# Side-chain replacements in a nanobody directed at an LpdD-like protein

The surface covered by the nanobody lay near the C terminus of its target, an LpdD-like chaperone-like domain-containing protein from Lactobacillales. It consisted mainly of the end of a helix and the following loop, where charged and nonpolar side chains sat close together.

Target sequence: MATFEVTEYGYSIQVQVDYIGADLFIQLTGGSHPHIGTVTTYCKENADKQVVRFPSHSGRFHKDDVLADVLLEEIAELLPQNCVITSGVHVDGISKEQIAGAFEMTKELASKIGTWLKIEKSPISHPKYQTIN

Starting nanobody (VHH): QVQLVESGGGLVQAGGSLRLSCAASGSIPSILADGWYRQAPGKQRELVAAIDPTGVRIYGDFVKGRFTISRGNAKNTVYLQMNSLSVEDTAVYYCAAYIRDYRGREEWYWGQGTQVTVSS

Computed backbone of the complex, before any changes:
């Protein structure tokens, strides 16, 4: 399990990343009211993506799936198998600058996830030494 | 193949600092990420810090801003600056690198480890 956070534009976005066996579970949250606005699924084998959007109090769907797409764009090639991303970012009275900032912060978080996936790809927990003369 | 050699470990008093170095030698076609793990007796190995070729850095939660990973100018050396050390940081520290060879095979390489001991 790993947690990454970026704070800019007056608020924070966080990701929590867990392996479930070989599959990846990612929780993306941000702002004042963390929640689940969307669920994105991705199957590495056939590149199939599906999105479920939960209704809001106003009956409007959230744009949280667009942030999940930003994560997937960066990490899809690094995924071992299936991936599930929950996304829920809410900032009261969000400005245009803060909306654009969410994409920038999510790209930075995607880069951190990518580095983590590379370094955590070891198939064994024990080191293997090789010495070559 | 690739050899990783750690240095800079030793005995330090709580609150002190150490700088670990990891030198990579041999045929190194492409480093995808490298960094540091640690293992204390009777505990699982845990990620301390990692860095990728573009300079993206990640840290284990227990680091809490006390450690900094960096890459040397020659890019064959990775450093771990450890500040505000406590007894809980006592462990063997291992350098690790995830490397893609010319045929696209990806494999882990590990150093032998360097002991860090923090006394109260």
């Amino acid at each position: 399990m790993a947690t990454f956070e970026v704070t800019e534009y007056g608020y924070s976005i966080q990701v929590q990343v867990d392996y479930i066996g070989a599959d990846l579970f990612i929780q993306l949250t941000g702002g004042s009211h963390p929640h689940i606005g969307t669920v994105t699924t991705y199957c590495k084998e056939n590149a199939d993506k599906q999105v479920v959007r939960f209704p809001s109090h106003s009956g409007r769907f959230h744009k949280d799936d667009v942030l999940a797409d930003v994560l997937l764009e960066e990490i899809a090639e690094l995924l071992p198998q299936n991936c599930v991303i929950t996304s829920g970012v809410h900032v009261d009275g969000i400005s245009k600058e803060q909306i654009a900032g969410a994409f920038e912060m999510t790209k930075e978080l995607a880069s951190k996830i990518g580095t983590w996936l590379k370094i955590e790809k070891s198939p064994i927990s024990h080191p293997k030494y090789q010495t070559i003369n | 193949q690739v050899q990783l050699v750690e240095s800079g470990g030793g005995l330090v008093q709580a609150g002190g600092s150490l700088r670990l170095s990891c030198a990579a030698s041999g045929s190194i076609p492409s480093i995808l990420a490298d960094g540091w793990y640690r293992q204390a007796p009777g505990k699982q190995r845990e990620l301390v810090a990692a860095i990728d070729p573009t300079g993206v850095r990640i840290y284990g939660d227990f680091v809490k801003g006390r450690f900094t990973i960096s890459r040397g100018n020659a890019k064959n050396t990775v450093y771990l600056q450890m500040n505000s050390l406590s007894v809980e940081d006592t462990a063997v520290y291992y350098c690790a690198a995830y490397i893609r060879d010319y045929r696209g095979r990806e494999e882990w390489y590990w150093g032998q480890g360097t002991q860090v001991t923090v006394s109260s």

Residues were numbered sequentially along each chain, without an antibody numbering scheme. Nothing was measured in the laboratory: all structures and effects on binding were computed. Each step made one replacement in the baseline, the best design up to that point.

## Step 1: L32Y

Leu32, in CDR1 of the binder, only grazed the target's Lys118. The L32Y form was predicted to perform far worse than the baseline. It could not be placed reliably on the target, and the slight original contact did not explain so large a loss.

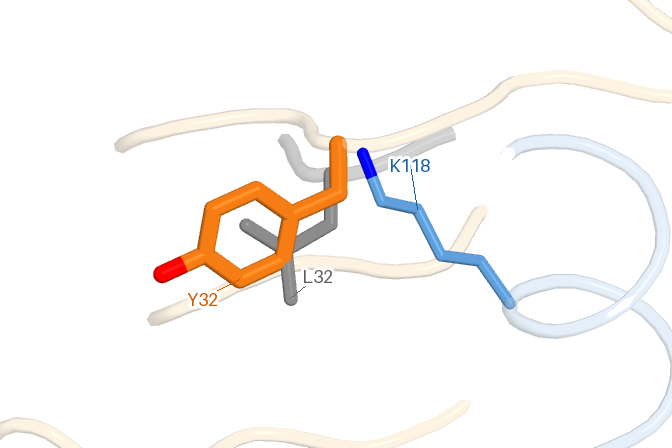
L32Y beside target Lys118, with the old side chain in gray, the new one in orange and the target in blue. The close-ups each come from a single predicted structure, whose polar contacts are dashed; the text goes by what most predictions agree on, which may be fewer bonds.

## Step 2: A33R

Ala33 of CDR1 rested against target Lys118 and Ile119. The computed outcome of A33R was a large loss of binding. No dependable arrangement of the complex emerged. A long, positive side chain probably fitted poorly where a methyl group had met the helix, especially beside a lysine.

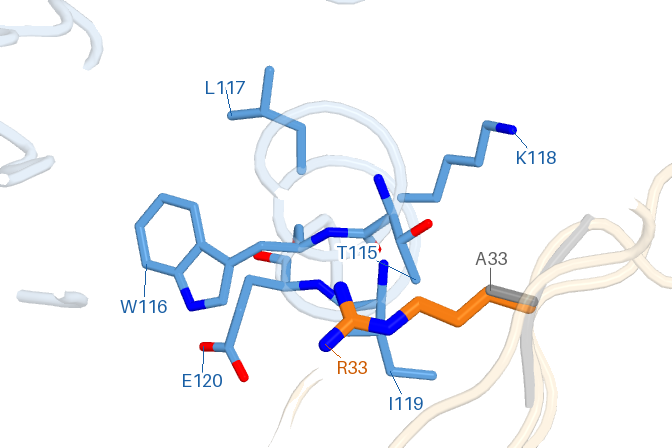
A33R laid onto the earlier design's pose, with target residues Thr115 to Glu120.

## Step 3: V56M

In CDR2, Val56 lay against Ser111 and Lys112 of the target helix. Carrying V56M, the binder was expected to interact far more weakly than the baseline. Its position on the target became uncertain. Methionine, though also nonpolar, is longer and more flexible, and may have been unable to reproduce valine's compact fit.

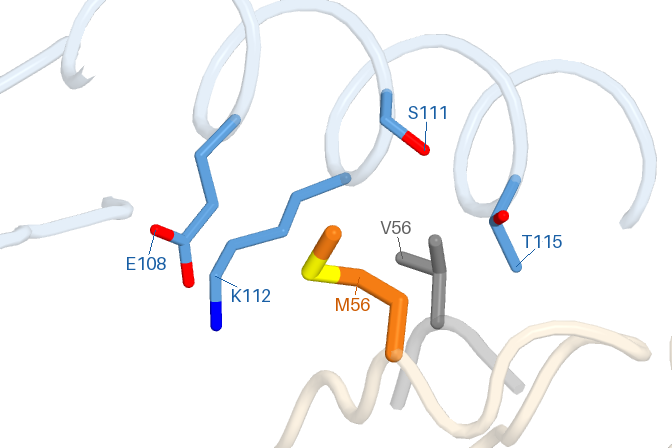
V56M with target Glu108, Ser111, Lys112 and Thr115.

## Step 4: W108K

Trp108 of CDR3 covered target Ile119, Lys121 and Ser122, where the helix gave way to the loop. The predicted effect of W108K on binding was a large improvement, and this variant became the baseline.

Lys108 donated a hydrogen bond to the backbone of target Ile119. The binder also shifted, and its framework Trp110 left target Pro127. Carbonyl groups at the C-terminal end of a helix lack their usual hydrogen-bond partners, so a positive donor plausibly suited this spot, although removing the bulky ring may also have allowed better seating.

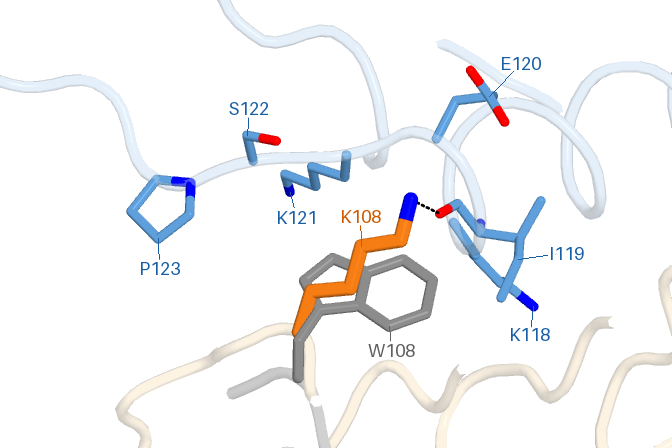
W108K with target residues Lys118 to Pro123.

## Step 5: Y98E

Tyr98, also in CDR3, leaned on target Lys118 and Lys121. Against the target, the Y98E form was predicted to perform far worse than the baseline.

Glu98 found no stable partner, despite carrying a charge opposite to that of the lysines. The binder moved, losing the packing of Tyr37 on target Glu120 and of Leu47 on target Ile119, along with the hydrogen bond from Asp52 to target Thr115. The position appeared to need nonpolar contact more than charge.

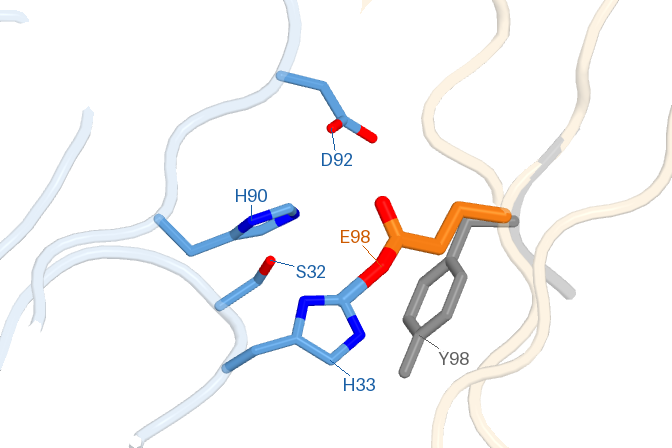
Y98E, with the old binder laid onto the new pose and target Ser32, His33, His90 and Asp92 drawn.

## Step 6: D52T

Asp52 of CDR2 packed against target Thr115, hydrogen-bonded to it and formed a salt bridge with target Lys118. The modelled outcome of D52T was a large loss of binding. Thr52 kept the packing but neither polar interaction, which suggested that the carboxylate was what mattered here.

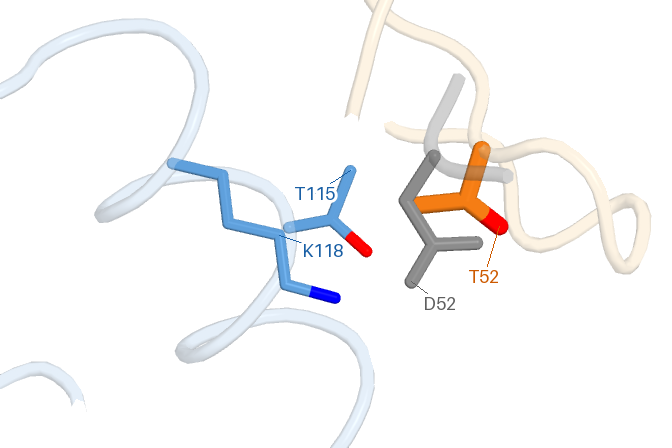
D52T with target Thr115 and Lys118.

## Step 7: Y98V

The baseline still had Tyr98 against target Lys118 and Lys121. Carrying Y98V, the binder formed an interaction predicted to be stronger than that of the baseline, and the replacement was kept alongside W108K.

Val98 retained contact with Lys121 and exchanged Lys118 for Ile119. A small, branched hydrocarbon probably matched the target's isoleucine well, a reading consistent with the poor result for glutamate.

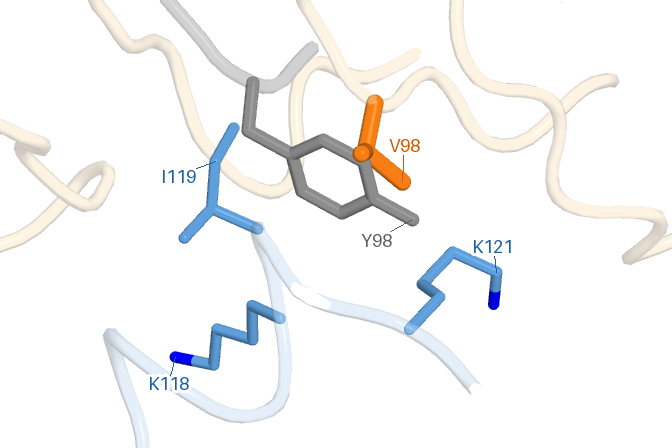
Y98V with target Lys118, Ile119 and Lys121.

## Step 8: I51N

Ile51 of CDR2 made only glancing contact with target Thr115. Judged against the baseline, the computed effect of I51N was neutral, and it was not retained. Asn51 was equally peripheral. The neighbouring Asp52 stopped packing against Thr115 but kept its polar interactions, which may explain the tolerance.

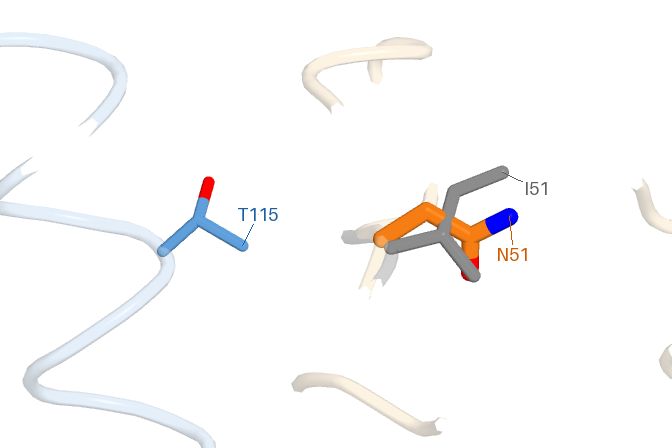
I51N near target Thr115.

## Step 9: K108R

The binder's Lys108 was hydrogen-bonded to the backbone of target Ile119. In the prediction, the K108R form performed on a par with the baseline, so lysine stayed.

Arg108 preserved that bond and added a salt bridge to target Glu120. Either positive donor seemed to serve. The extra ion pair may have earned little because charged groups must give up favourable contacts with water to meet.

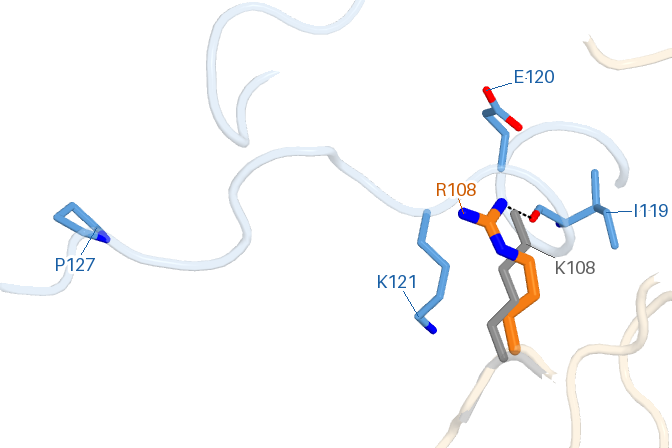
K108R with target Ile119, Glu120, Lys121 and Pro127.

## Step 10: L32Y

Leu32 of CDR1, still just brushing target Lys118, was replaced again, now in the W108K/Y98V background. The predicted outcome of L32Y was no real change in binding, and leucine was kept.

Tyr32 settled against Lys118, and the backbone of binder Val56 gained a hydrogen bond to target Thr115, without net benefit. The contrast with step 1 suggested that the altered CDR3 helped the complex tolerate tyrosine, though neither CDR3 replacement could be credited alone.

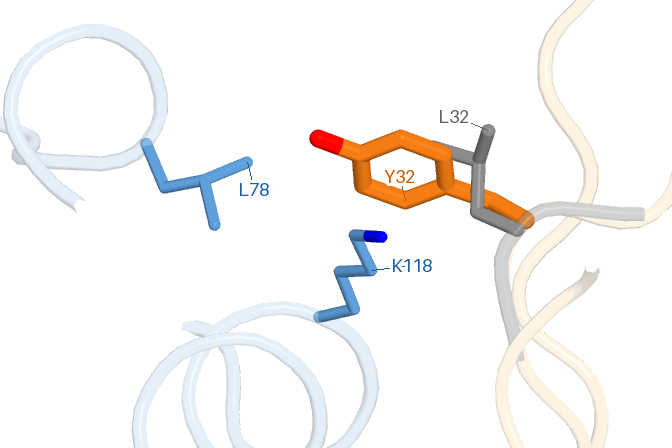
L32Y with target Leu78 and Lys118.

## Step 11: A33Y

The methyl group of binder Ala33 contacted target Lys118 and Ile119. With A33Y, the modelled interaction was weaker than that of the baseline.

Tyr33 lay against target Thr115 and Lys118, and the binder shifted. Its Asp52 lost the salt bridge to Lys118, its Val98 left target Lys121, and its Glu106 switched salt-bridge partners from Lys121 to Lys118. Together with A33R, this implied that there was little room for a large side chain.

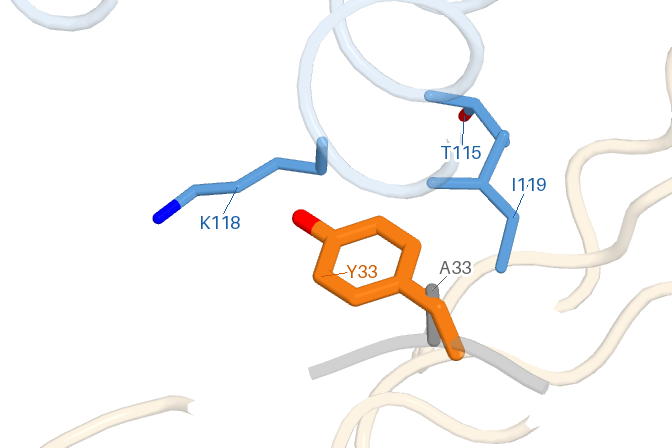
A33Y with target Thr115, Lys118 and Ile119.

## Step 12: G35M

Gly35 of CDR1 scarcely reached target Ile119. The expected effect of G35M, relative to the baseline, was a reduction in binding.

Met35 did pack against Ile119, but binder Ala33 and Tyr37 both lost their packing on that residue, and Ala33 also parted from target Lys118. The added bulk apparently displaced neighbours that already fitted well.

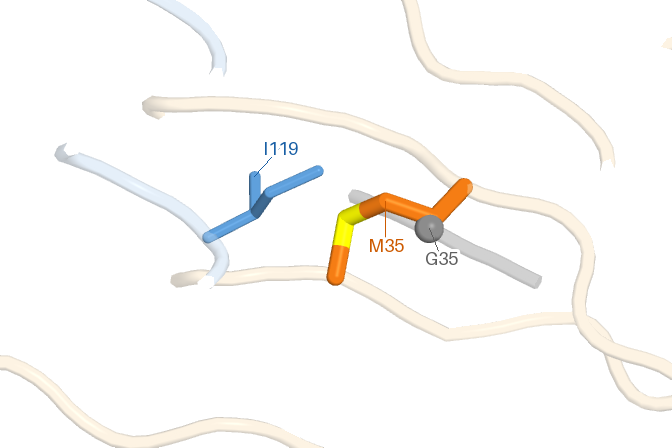
G35M beside target Ile119.

## Step 13: V56Y

Val56 of CDR2 bridged target Ser111 and Lys112. The V56Y form was computed to perform worse than the baseline. Tyr56 held on to Ser111 alone. As with methionine, a larger side chain seemed less suited than valine to this part of the helix.

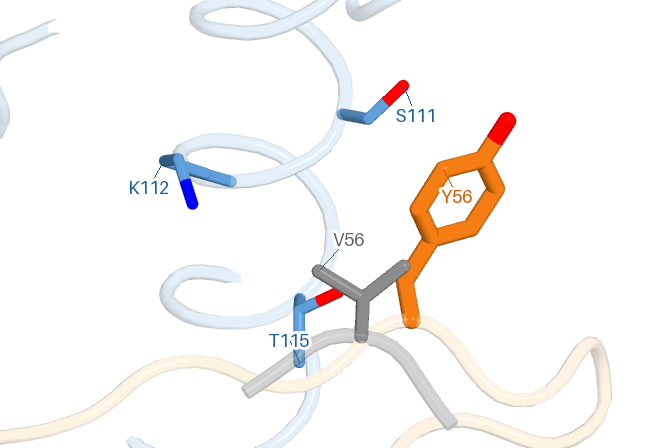
V56Y with target Ser111, Lys112 and Thr115.

## Step 14: D34S

Asp34 of CDR1 had only marginal contact with target Ile119. The modelled outcome of D34S was essentially unchanged binding, and the baseline stood. Ser34 remained at the margin, while binder Val98 lost its packing against target Lys121, a contact that thus appeared dispensable in this variant.

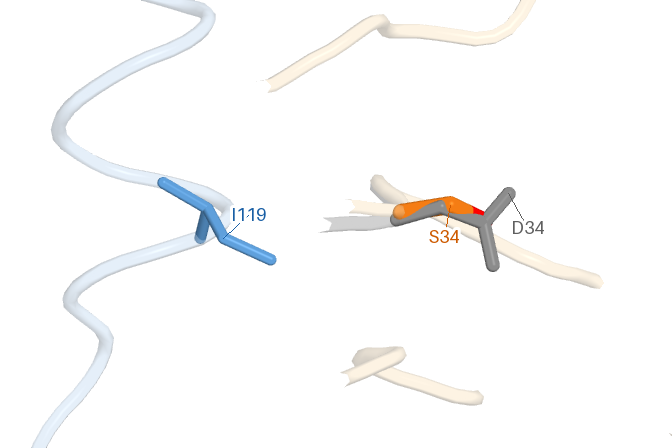
D34S near target Ile119.

## Step 15: L32P

The binder's Leu32 sat at the fringe of the interface, just within reach of target Lys118. Carrying L32P, the binder was predicted to interact far more weakly than the baseline.

No reliable placement was obtained. Proline restricts the backbone and lacks an amide hydrogen, so it may have distorted CDR1 next to Ala33. Tyrosine, tolerated in this same background, imposes no such constraint.

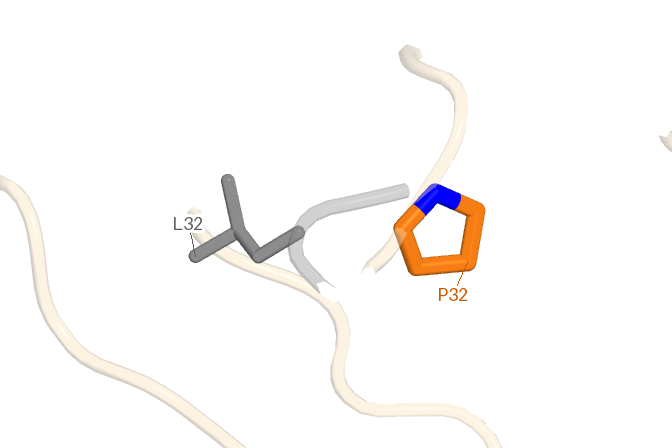
L32P laid onto the earlier design's pose, with no target residue close enough to be drawn.

## Step 16: D34N

Binder Asp34, which skimmed target Ile119, was exchanged for its amide counterpart. The predicted effect of D34N was neutral, and it was not carried forward. Asn34 hardly engaged Ile119, although binder Glu106 gained packing against target Lys121. As with serine, removing the charge seemed to matter little.

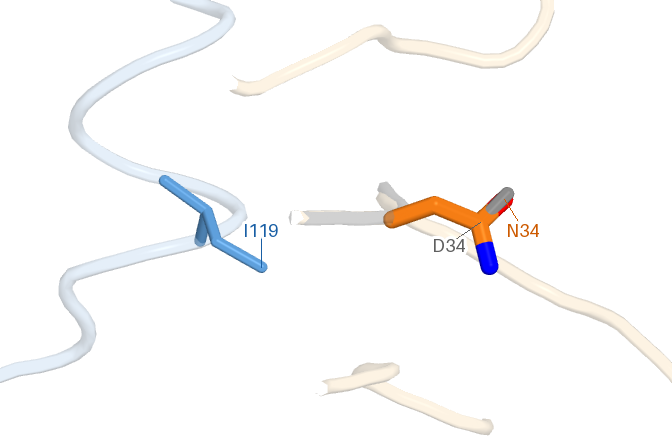
D34N near target Ile119.

## Step 17: I58W

Ile58 of CDR2 nestled among Lys112, Thr115 and Trp116 of the target helix and Phe4 of a target strand. The I58W form was predicted to perform far worse than the baseline. The complex had no well-defined arrangement, most likely because the indole ring was too large for the space that isoleucine had filled.

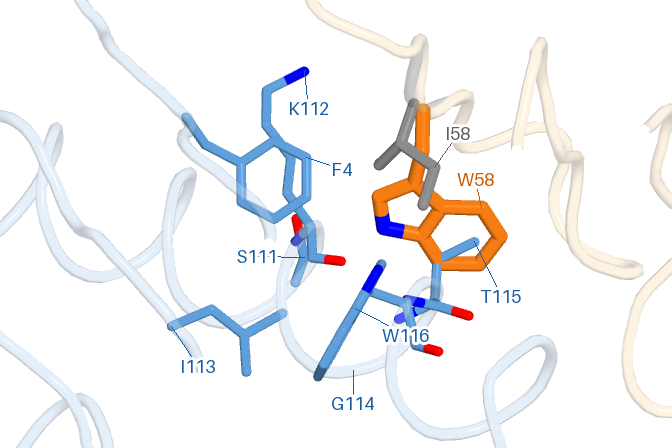
I58W laid onto the earlier design's pose, with target Phe4 and Ser111 to Trp116.

## W108K/Y98V and the preferences of the target

The best design in the series carried W108K/Y98V and was predicted to bind far better than the starting nanobody.

Final sequence: QVQLVESGGGLVQAGGSLRLSCAASGSIPSILADGWYRQAPGKQRELVAAIDPTGVRIYGDFVKGRFTISRGNAKNTVYLQMNSLSVEDTAVYYCAAVIRDYRGREEKYWGQGTQVTVSS

Its interface was modelled with confidence. Beyond the replaced positions, it included a salt bridge from binder Glu106 to target Lys121 and contact between binder Gln1 and target Ile132.

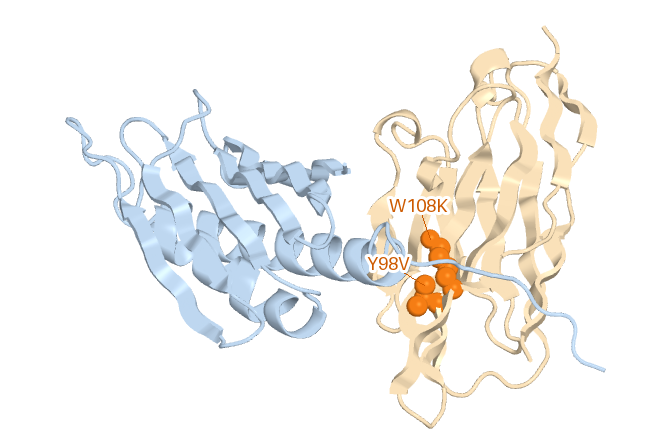
The final complex, with the target in pale blue, the binder in pale orange and the W108K/Y98V side chains as orange spheres.

The predictions favoured a binder that enclosed target Ile119 with Ala33, Tyr37, Leu47, Ala50 and Val98, while offering hydrogen bonds to its backbone from Tyr37 and position 108. Tyr37 also bonded to target Glu120, but neither it, Leu47 nor Ala50 was varied. At position 108, lysine was preferred to tryptophan, and arginine did about as well as lysine. At position 98, a small nonpolar side chain ranked highest.

Along the helix, the favoured binder residues were aspartate at 52, paired with target Thr115 and Lys118, and the branched aliphatic Val56 and Ile58, between which the backbone of Arg57 bonded to target Lys112. Binder positions 34 and 51 tolerated the polar replacements tried.

The predictions argued against added bulk at binder positions 33, 35, 56 and 58, against glutamate at 98 and against removing the carboxylate at 52. They also disfavoured proline at 32, where tolerance of tyrosine depended on the background. Overall, they favoured compact side chains and well-placed polar groups, and an added contact did not by itself improve predicted binding.